# Reading a charged strand: a minibinder against a bacterial thioesterase

Begin with a lysine. It sits in a strand of the target, next to an aspartate and an isoleucine, and a glycine and an arginine follow just beyond. A binder here has to deal with positive charge, greasy surface and exposed backbone, all within a few residues.

The target is a thioesterase domain-containing protein from Bacteria; thioesterases cut thioester bonds.

Target sequence: MNLLEHLDIQIKQTSPEQVELSLIVREIHKQPFGIMHGGMNGVLIETACSLGANQNVAQNEYCVGVDLQVNHLQAVSTGELNIIATPDKIGRTLQVWQATVYQINKKIAVGRCTLMTQKAQTKD

That lysine is K89, between D88 and I90, with G91 and R92 after it. The rest of the site includes a stretch from T14 to E17 and another from Q55 to Q59.

The binder is a 66-residue minibinder.

Starting design: MTYKEFLKERFPYTDDDRIEEHVEILEEVKKEYGKGAVEMIQKRLLEEPDKGFFQVVREVLEELNQ

Backbone model:
């Protein structure tokens, strides 16, 4: 079971220019004092950006994250989150994506991910 | 409309280096499969905005090779 499955992260939409995820905040996402761990915003933002970046590379390529910046804006304890990622730059070597974590109309976190194109290994 | 103009309009966040690569692919498709194959790709790119350039090209060419 991969990390997205363990954390119950739902992929709502993927496209070359937009990704939407959702998450219902559960006990597994919380830090010891009962609010969602801030690291969940990092996971959500990097996941959304990586899914989008990988929509824009050739079949023999994939993107890896090389920088992740997150600003945590509001604490969350319950409810549904929606994450929207959109690109700033889609180049042959580098892509830059932004993502925002929402709860309804409130921004929970904002972030940016820089990703680098890698070649898939060929079979020997 | 040139392939480059079409691609820039469809993929407004894609840098020139990647756009030029896309143009080269469309020119190669035109040479190998004909102008009609490129027209299928362009139509599909407009009809299916959730699919990227490389995915659409692959799918169209797979259909043509059946």
């Amino acid at each position: 079971m991969n990390l997205l499955e363990h954390l119950d992260i739902q992929i709502k939409q993927t496209s070359p220019e937009q990704v939407e995820l959702s998450l219902i905040v559960r006990e597994i996402h919380k830090q010891p004092f009962g609010i969602m761990h801030g690291g969940m915003n990092g996971v959500l933002i990097e996941t959304a950006c990586s899914l989008g970046a990988n929509q824009n590379v050739a079949q023999n390529e994939y993107c890896v994250g090389v920088d992740l910046q997150v600003n945590h804006l509001q604490a969350v304890s319950t409810g549904e989150l929606n994450i929207i990622a959109t690109p700033d730059k889609i180049g042959r070597t580098l892509q830059v994506w932004q993502a925002t974590v929402y709860q309804i109309n409130k921004k929970i976190a904002v972030g940016r991910c820089t990703l680098m194109t890698q070649k898939a290994q060929t079979k020997d | 409309m040139t392939y480059k103009e079409f691609l820039k309009e469809r993929f407004p966040y894609t840098d020139d280096d990647r756009i030029e690569e896309h143009v080269e692919i469309l020119e190669e498709v035109k040479k190998e499969y004909g102008k009609g194959a490129v027209e299928m790709i362009q139509k599909r790119l407009l009809e299916e905005p959730d699919k990227g350039f490389f995915q659409v090209v692959r799918e169209v060419l797979e259909e043509l090779n059946q």

In the starting model, the binder's D15 forms a salt bridge with target K89, and its neighbor Y13 packs on E17, P87 and I90. Binder F54, on a helix, covers N56, V57 and A58. The structures and the binding effects are all computed, the latter from a model's scoring of the interface, and nothing here is measured.

## F11→N, P49→V, F54→D

The first variant carries three mutations, two in loops and one on helix 4, and is predicted to bind far worse than the starting design. In the parent, F54 packs on target N56, V57 and A58, while F11 and P49 make only light contact around P16. With the mutations, the model no longer places the binder reliably, so there are no new contacts to read. A charged aspartate is probably a poor replacement for an aromatic ring over V57 and A58, but the three changes are not separated. The parent stays.

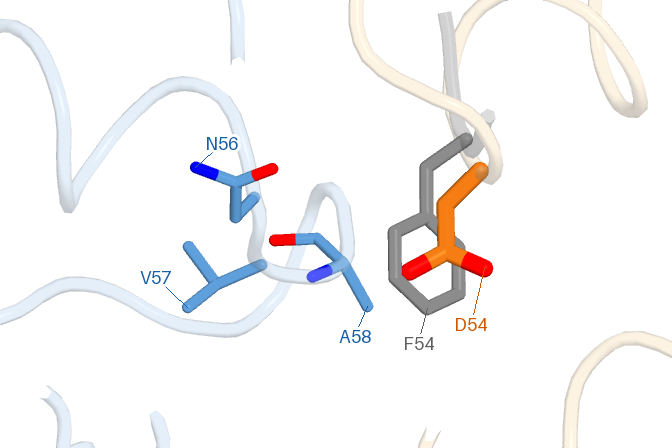
F54→D on the binder, with the old side chain in gray, the new one in orange and target residues N56, V57 and A58 in blue. Only one of the repeated predictions is pictured each time, with dashes for its possible hydrogen bonds; the description keeps to bonds found in a majority of the models.

## D15→T, D17→N

This variant removes two acids near the start of helix 2, and predicted binding is reduced by a wide margin. In the parent, D15 pairs with target K89 and its backbone hydrogen-bonds with I90, while the D17 side chain hydrogen-bonds to the backbone of R92. The variant has no dependable pose. Both replacements are polar but uncharged, so the likely cost is lost negative charge facing K89 and R92. Which position matters more is left open, and the parent is kept.

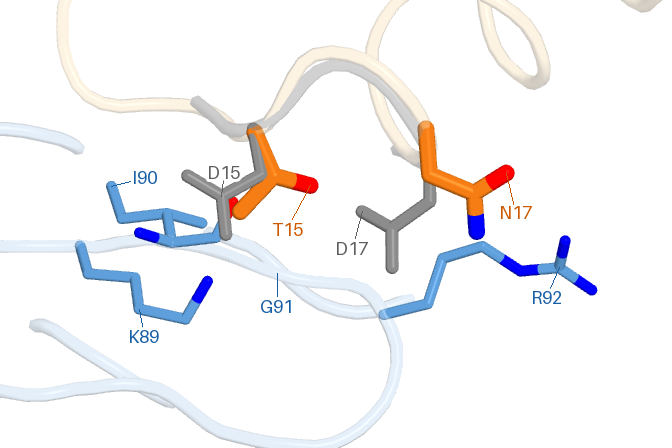
D15→T and D17→N laid onto the earlier design's pose, with target K89, I90, G91 and R92.

## E21→D

Here a single mutation on helix 2 shortens an acid by one carbon, and the variant is predicted to bind better. In the parent, E21 only grazes target R92; in the variant, D21 forms a salt bridge with it. The backbone of D17 also gains a hydrogen bond to R92. The charge is the same before and after, so the shorter side chain probably just suits this spot better. E21→D is carried forward, and this variant becomes the parent.

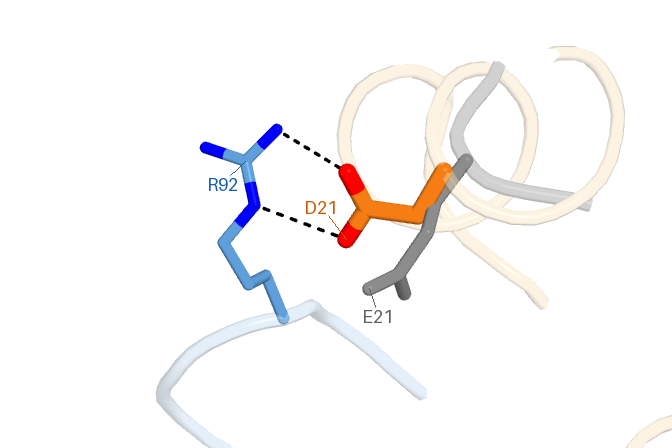
E21→D on the binder, facing target R92.

## P12→K, D50→H

Two loop mutations come together, and the variant scores below the parent. K12 gains a backbone hydrogen bond to target E17, which P12 merely brushed. D50 packed on S15; H50 instead touches T14, S15, P16 and Q55 of the target, all lightly. With one contact gained and another loosened, the interface doesn't clearly explain the drop. Neither mutation is kept.

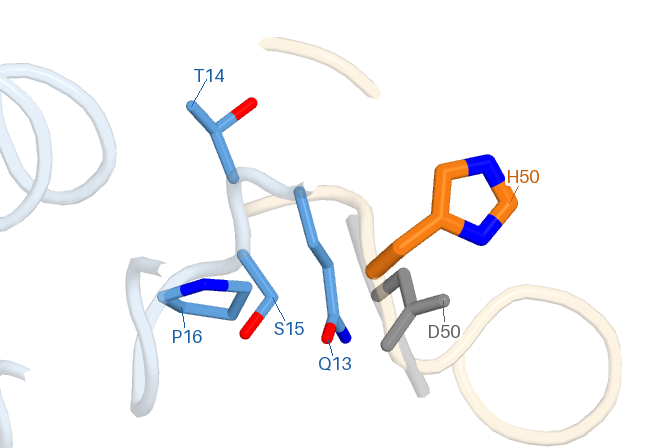
D50→H on the binder, near target Q13, T14, S15 and P16.

## D15→V, D17→S, G52→A

Both helix 2 acids change again, now with a small loop mutation, and the variant is predicted to bind far worse. The parent's contacts are the familiar ones: D15 with K89, I90 and G91, and D17 with R92, while G52 lies lightly against P16 and Q55. Once more the model gives no trustworthy placement. Valine and serine, like threonine and asparagine before them, carry no charge to answer K89 and R92, which is a reasonable suspect. G52→A can't be judged from this company, and the parent stands.

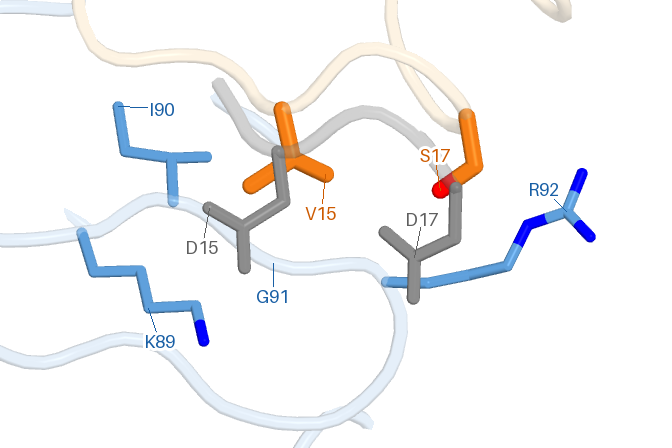
D15→V and D17→S on the binder, with target K89, I90, G91 and R92.

## Y13→H

Now a loop tyrosine changes alone, and predicted binding is reduced. Y13 packs on target E17, P87 and I90. H13 holds on to E17, P87 and the backbone hydrogen bond with I90, but no longer packs on the I90 side chain. Histidine's ring is smaller and more polar, so it probably covers this greasy residue less well in this parent. Y13 remains.

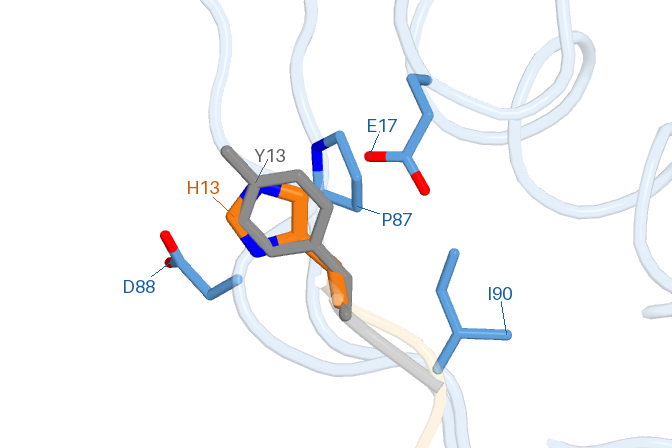
Y13→H on the binder, with target E17, P87, D88 and I90.

## R18→Y, P49→R

One mutation is on helix 2 and the other in a loop, and together they lift the variant far above the parent in predicted binding. R18 had a salt bridge with target E61 and packed on R92. Y18 gives up that salt bridge, packs on I90, G91 and R92, and hydrogen-bonds to the backbone of N56. R49 lies lightly along S15, P16 and E17.

Neighbors shift too. Binder R10 now pairs with target E17, F11 packs on P16, and D17 trades its side-chain hydrogen bond for a salt bridge with R92. A tyrosine offers both an aromatic face and a polar group, which may suit this mixed surface, but the gain belongs to the pair. Both mutations are carried forward in the new parent.

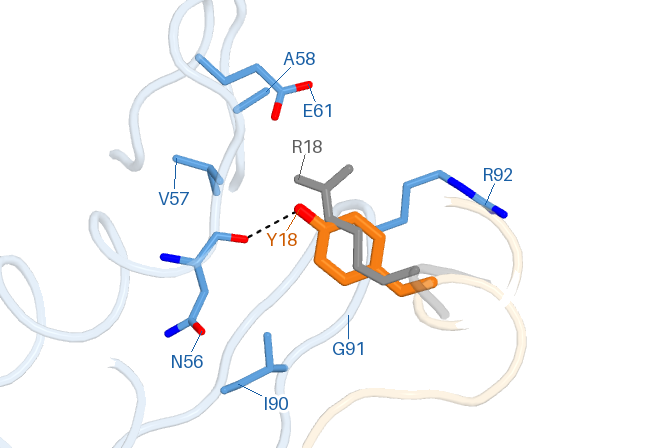
R18→Y on the binder, with target N56, V57, A58, E61, I90, G91 and R92.

## Y18→V, D50→N, K51→H

This variant changes the new tyrosine along with two loop residues, and it scores far below the parent. V18 still packs on G91 and R92 but loses I90 and the hydrogen bond to the backbone of N56. N50 packs on S15, a small gain, and H51 touches P16 and Q55 as lightly as K51 did. Valine is smaller and has no polar group, so the loss at position 18 is the likeliest reason, though not an isolated one. Y18 stays.

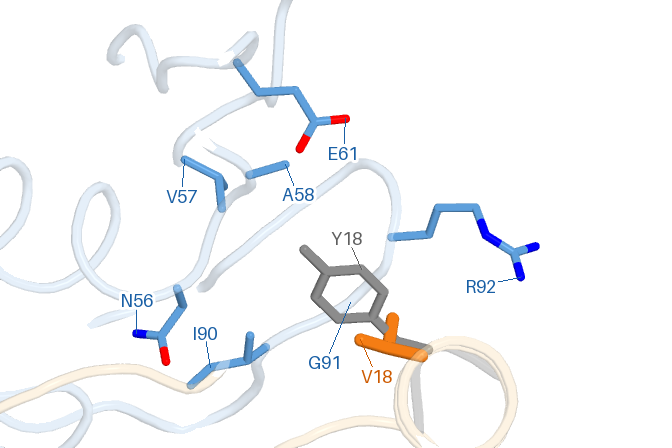
Y18→V on the binder, with target N56, V57, A58, E61, I90, G91 and R92.

## D15→T, D50→H, F54→S

Three positions seen before change together, and the variant is predicted to bind much worse. The parent has D15 paired with K89 and F54 packed on N56, V57 and A58, with D50 in light contact nearby. The variant's pose can't be trusted. It gives up both an acid facing a lysine and an aromatic ring over a greasy patch; either loss could contribute, and the test can't divide them. The parent is unchanged.

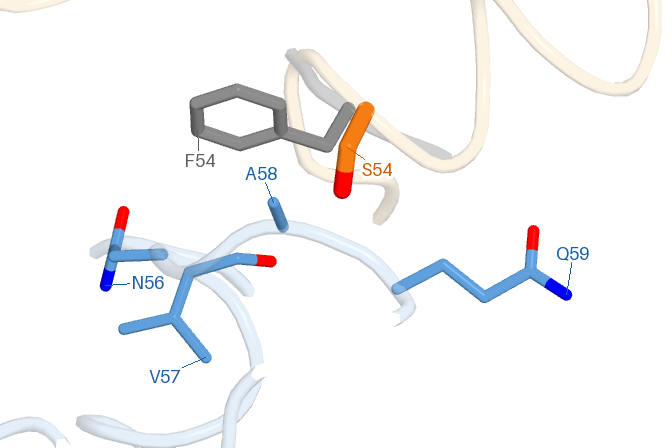
F54→S laid onto the earlier design's pose, with target N56, V57, A58 and Q59.

## F11→K, D15→Y, G52→M

Three loop mutations add two larger side chains and a positive charge, and predicted binding is far worse. F11 packed on target P16, D15 held K89, and G52 sat lightly by P16 and Q55. None of the replacements can be placed with confidence. Tyrosine at 15 brings size and aromaticity but no negative charge for K89, a plausible part of the problem. Nothing is carried forward.

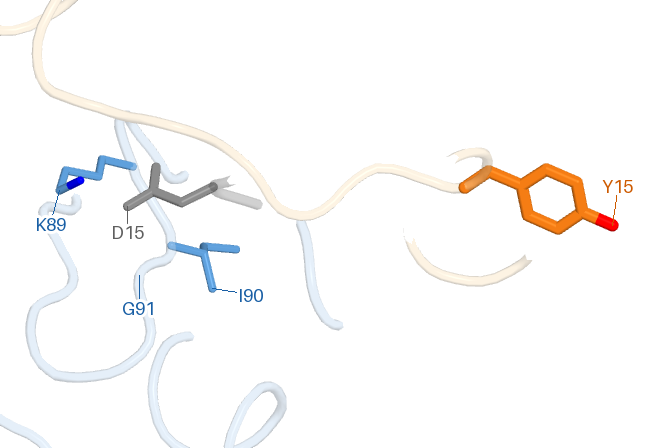
D15→Y laid onto the earlier design's pose, with target K89, I90 and G91.

## E39→K

This mutation reverses a charge on helix 3, and predicted binding is essentially unchanged. Neither E39 nor K39 has a lasting contact with the target. Distance from the interface probably explains the quiet result. The parent keeps E39.

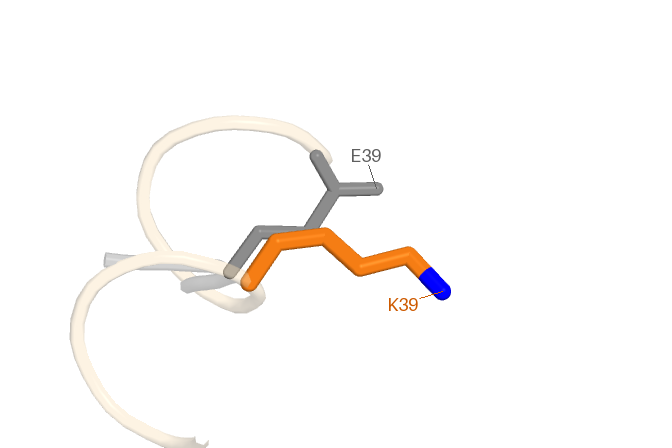
E39→K on the binder, with no target residue close enough to be drawn.

## Y13→W, R58→P

A larger aromatic at position 13 joins a proline on helix 4, and the variant scores level with the parent. W13 keeps Y13's contacts, adds packing on D88 and hydrogen-bonds to the backbone of P87. R49 also gains a salt bridge with target E17. Meanwhile P58 still packs on Q59 but loses R58's hydrogen bond to it. Gains and losses may offset each other, though the contacts alone can't prove it. Neither mutation is adopted.

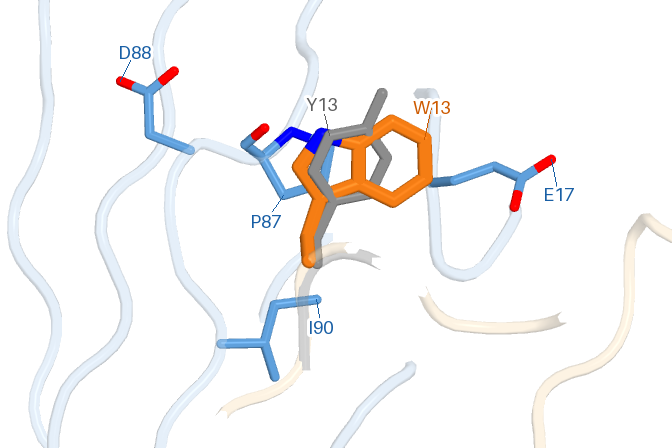
Y13→W on the binder, with target E17, P87, D88 and I90.

## Y13→H, in the current parent

The same single mutation returns in a different setting, and this time predicted binding is about the same as the parent's. H13 now packs on P87 and I90, giving up E17. Nearby, binder T14 packs on I90 and R49 forms a salt bridge with E17. These neighboring contacts may make up for the smaller ring. A tie doesn't displace the parent, so Y13 remains.

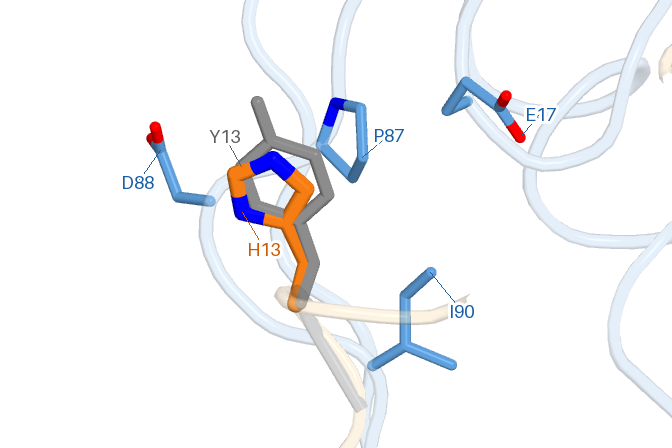
Y13→H on the binder in the current parent, with target E17, P87, D88 and I90.

## R10→H, R58→Y

Two arginines become aromatic residues, and the variant is predicted to bind far worse. H10 loses R10's salt bridge with target E17 and only skims it. Y58 goes on packing on Q59 without the hydrogen bond R58 made. That same bond was lost with R58→P at no predicted cost, so the weakened charge pairing at E17 is the stronger suspect, though unproven. Both arginines stay.

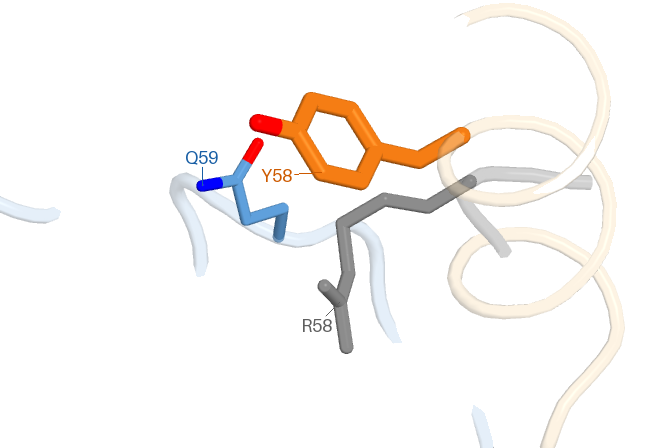
R58→Y on the binder, beside target Q59.

## R10→W, F11→L, R49→Q

Three mutations fall along the side of the binder facing target P16 and E17, and the variant scores below the parent. W10 loses the salt bridge with E17, L11 loses its packing on P16, and Q49 no longer reaches E17. Removing two positive charges near an acid probably hurts, but the lost phenylalanine may contribute as well. The parent holds.

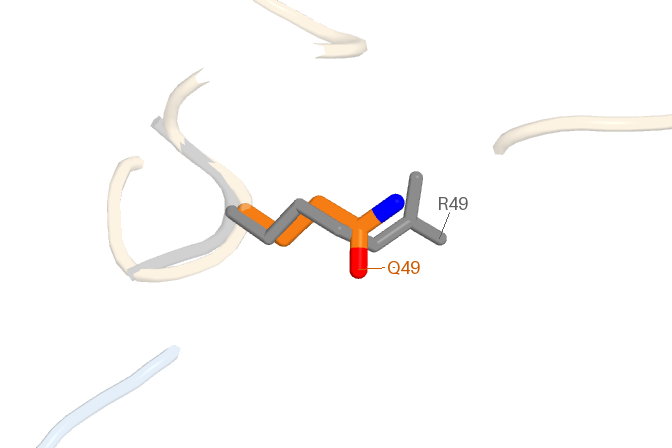
R49→Q on the binder, with no target residue close enough to be drawn.

## Y13→H, T14→Y, Q55→R

Histidine at 13 comes back with two partners, and the variant is predicted to bind better than the parent. H13 packs on P87 and I90 and keeps its backbone hydrogen bond. T14 had only brushed I90; Y14 packs on I90 and N56 of the target and hydrogen-bonds to N56. R55 makes no steady contact, while R49 gains its salt bridge with E17. There are losses as well: D17's backbone hydrogen bond to R92, and F54's packing on N56.

Since H13 alone made no difference in this parent, the gain needs at least one of the other two. The larger, aromatic Y14 has the clearer contacts, but Q55→R isn't ruled out. All three mutations are carried forward.

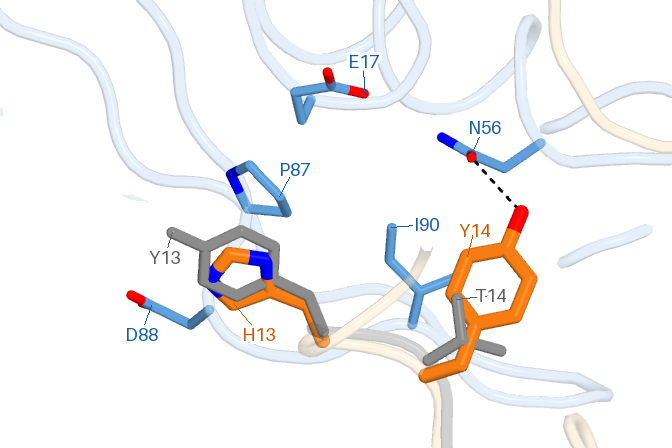
Y13→H and T14→Y on the binder, with target E17, N56, P87, D88 and I90.

## H13→I, D15→W

Two loop residues become greasier, and predicted binding falls far below the parent's. I13 keeps H13's contacts and adds D88. W15 packs on K89, I90 and G91 and keeps the backbone hydrogen bond with I90, but the salt bridge with K89 is gone. More packing evidently doesn't compensate in this model, and the missing negative charge is the likely reason, with the double change as a caveat. The parent stays.

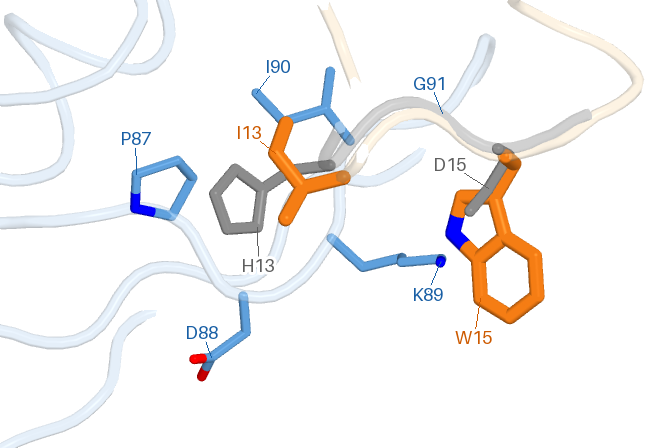
H13→I and D15→W on the binder, with target P87, D88, K89, I90 and G91.

## The design that stands

The overall best is the variant with H13, Y14 and R55, which also carries D21, Y18 and R49 from earlier. It is predicted to bind far better than the starting design, with a confidently modeled interface.

Final design: MTYKEFLKERFPHYDDDYIEDHVEILEEVKKEYGKGAVEMIQKRLLEERDKGFFRVVREVLEELNQ

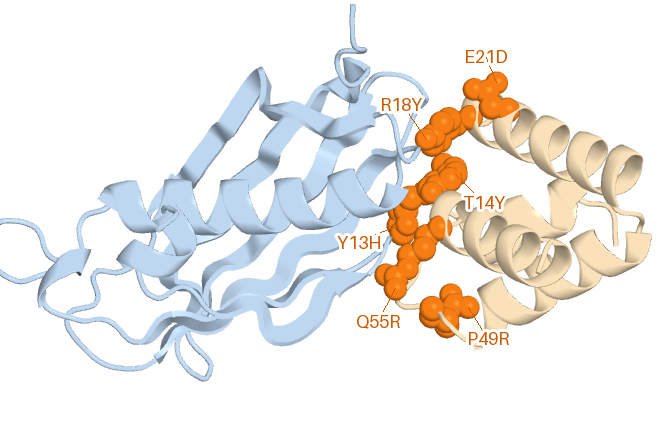
The whole final complex, with the target in pale blue, the binder in pale orange and the side chains that differ from the start as orange spheres.

## What this target wants from a binder

The predictions favor an acid in front of K89. At binder position 15, threonine, valine, tyrosine and tryptophan all come out far worse, always alongside other mutations, so keep the aspartate and treat the lesson as strong but not isolated. Around R92 they favor acids again. D21 earns its place in a test of its own, while D17 is supported only by variants that also change D15.

Over I90 and G91, the predictions favor an aromatic residue with a polar group at position 18. Tyrosine arrives in a large gain and valine in a large loss, both in company. Position 13 is more forgiving: histidine costs something in one parent and nothing in a later one, and tryptophan, tested with another change, breaks even. Y14, reaching N56 and I90, looks useful, with its credit shared.

Facing E17, positive charge at positions 10 and 49 is the safer choice. Over V57 and A58, keep the aromatic F54, since aspartate and serine both appear in variants that fare far worse.

What to avoid, then, is trading the acids facing K89 and R92 for neutral side chains, even large ones that pack well, or putting small or charged residues where an aromatic ring covers the greasy patch. Positions far from the target, like 39, offer little to gain. All of this is what a model expects; whether any of these designs binds is still unknown.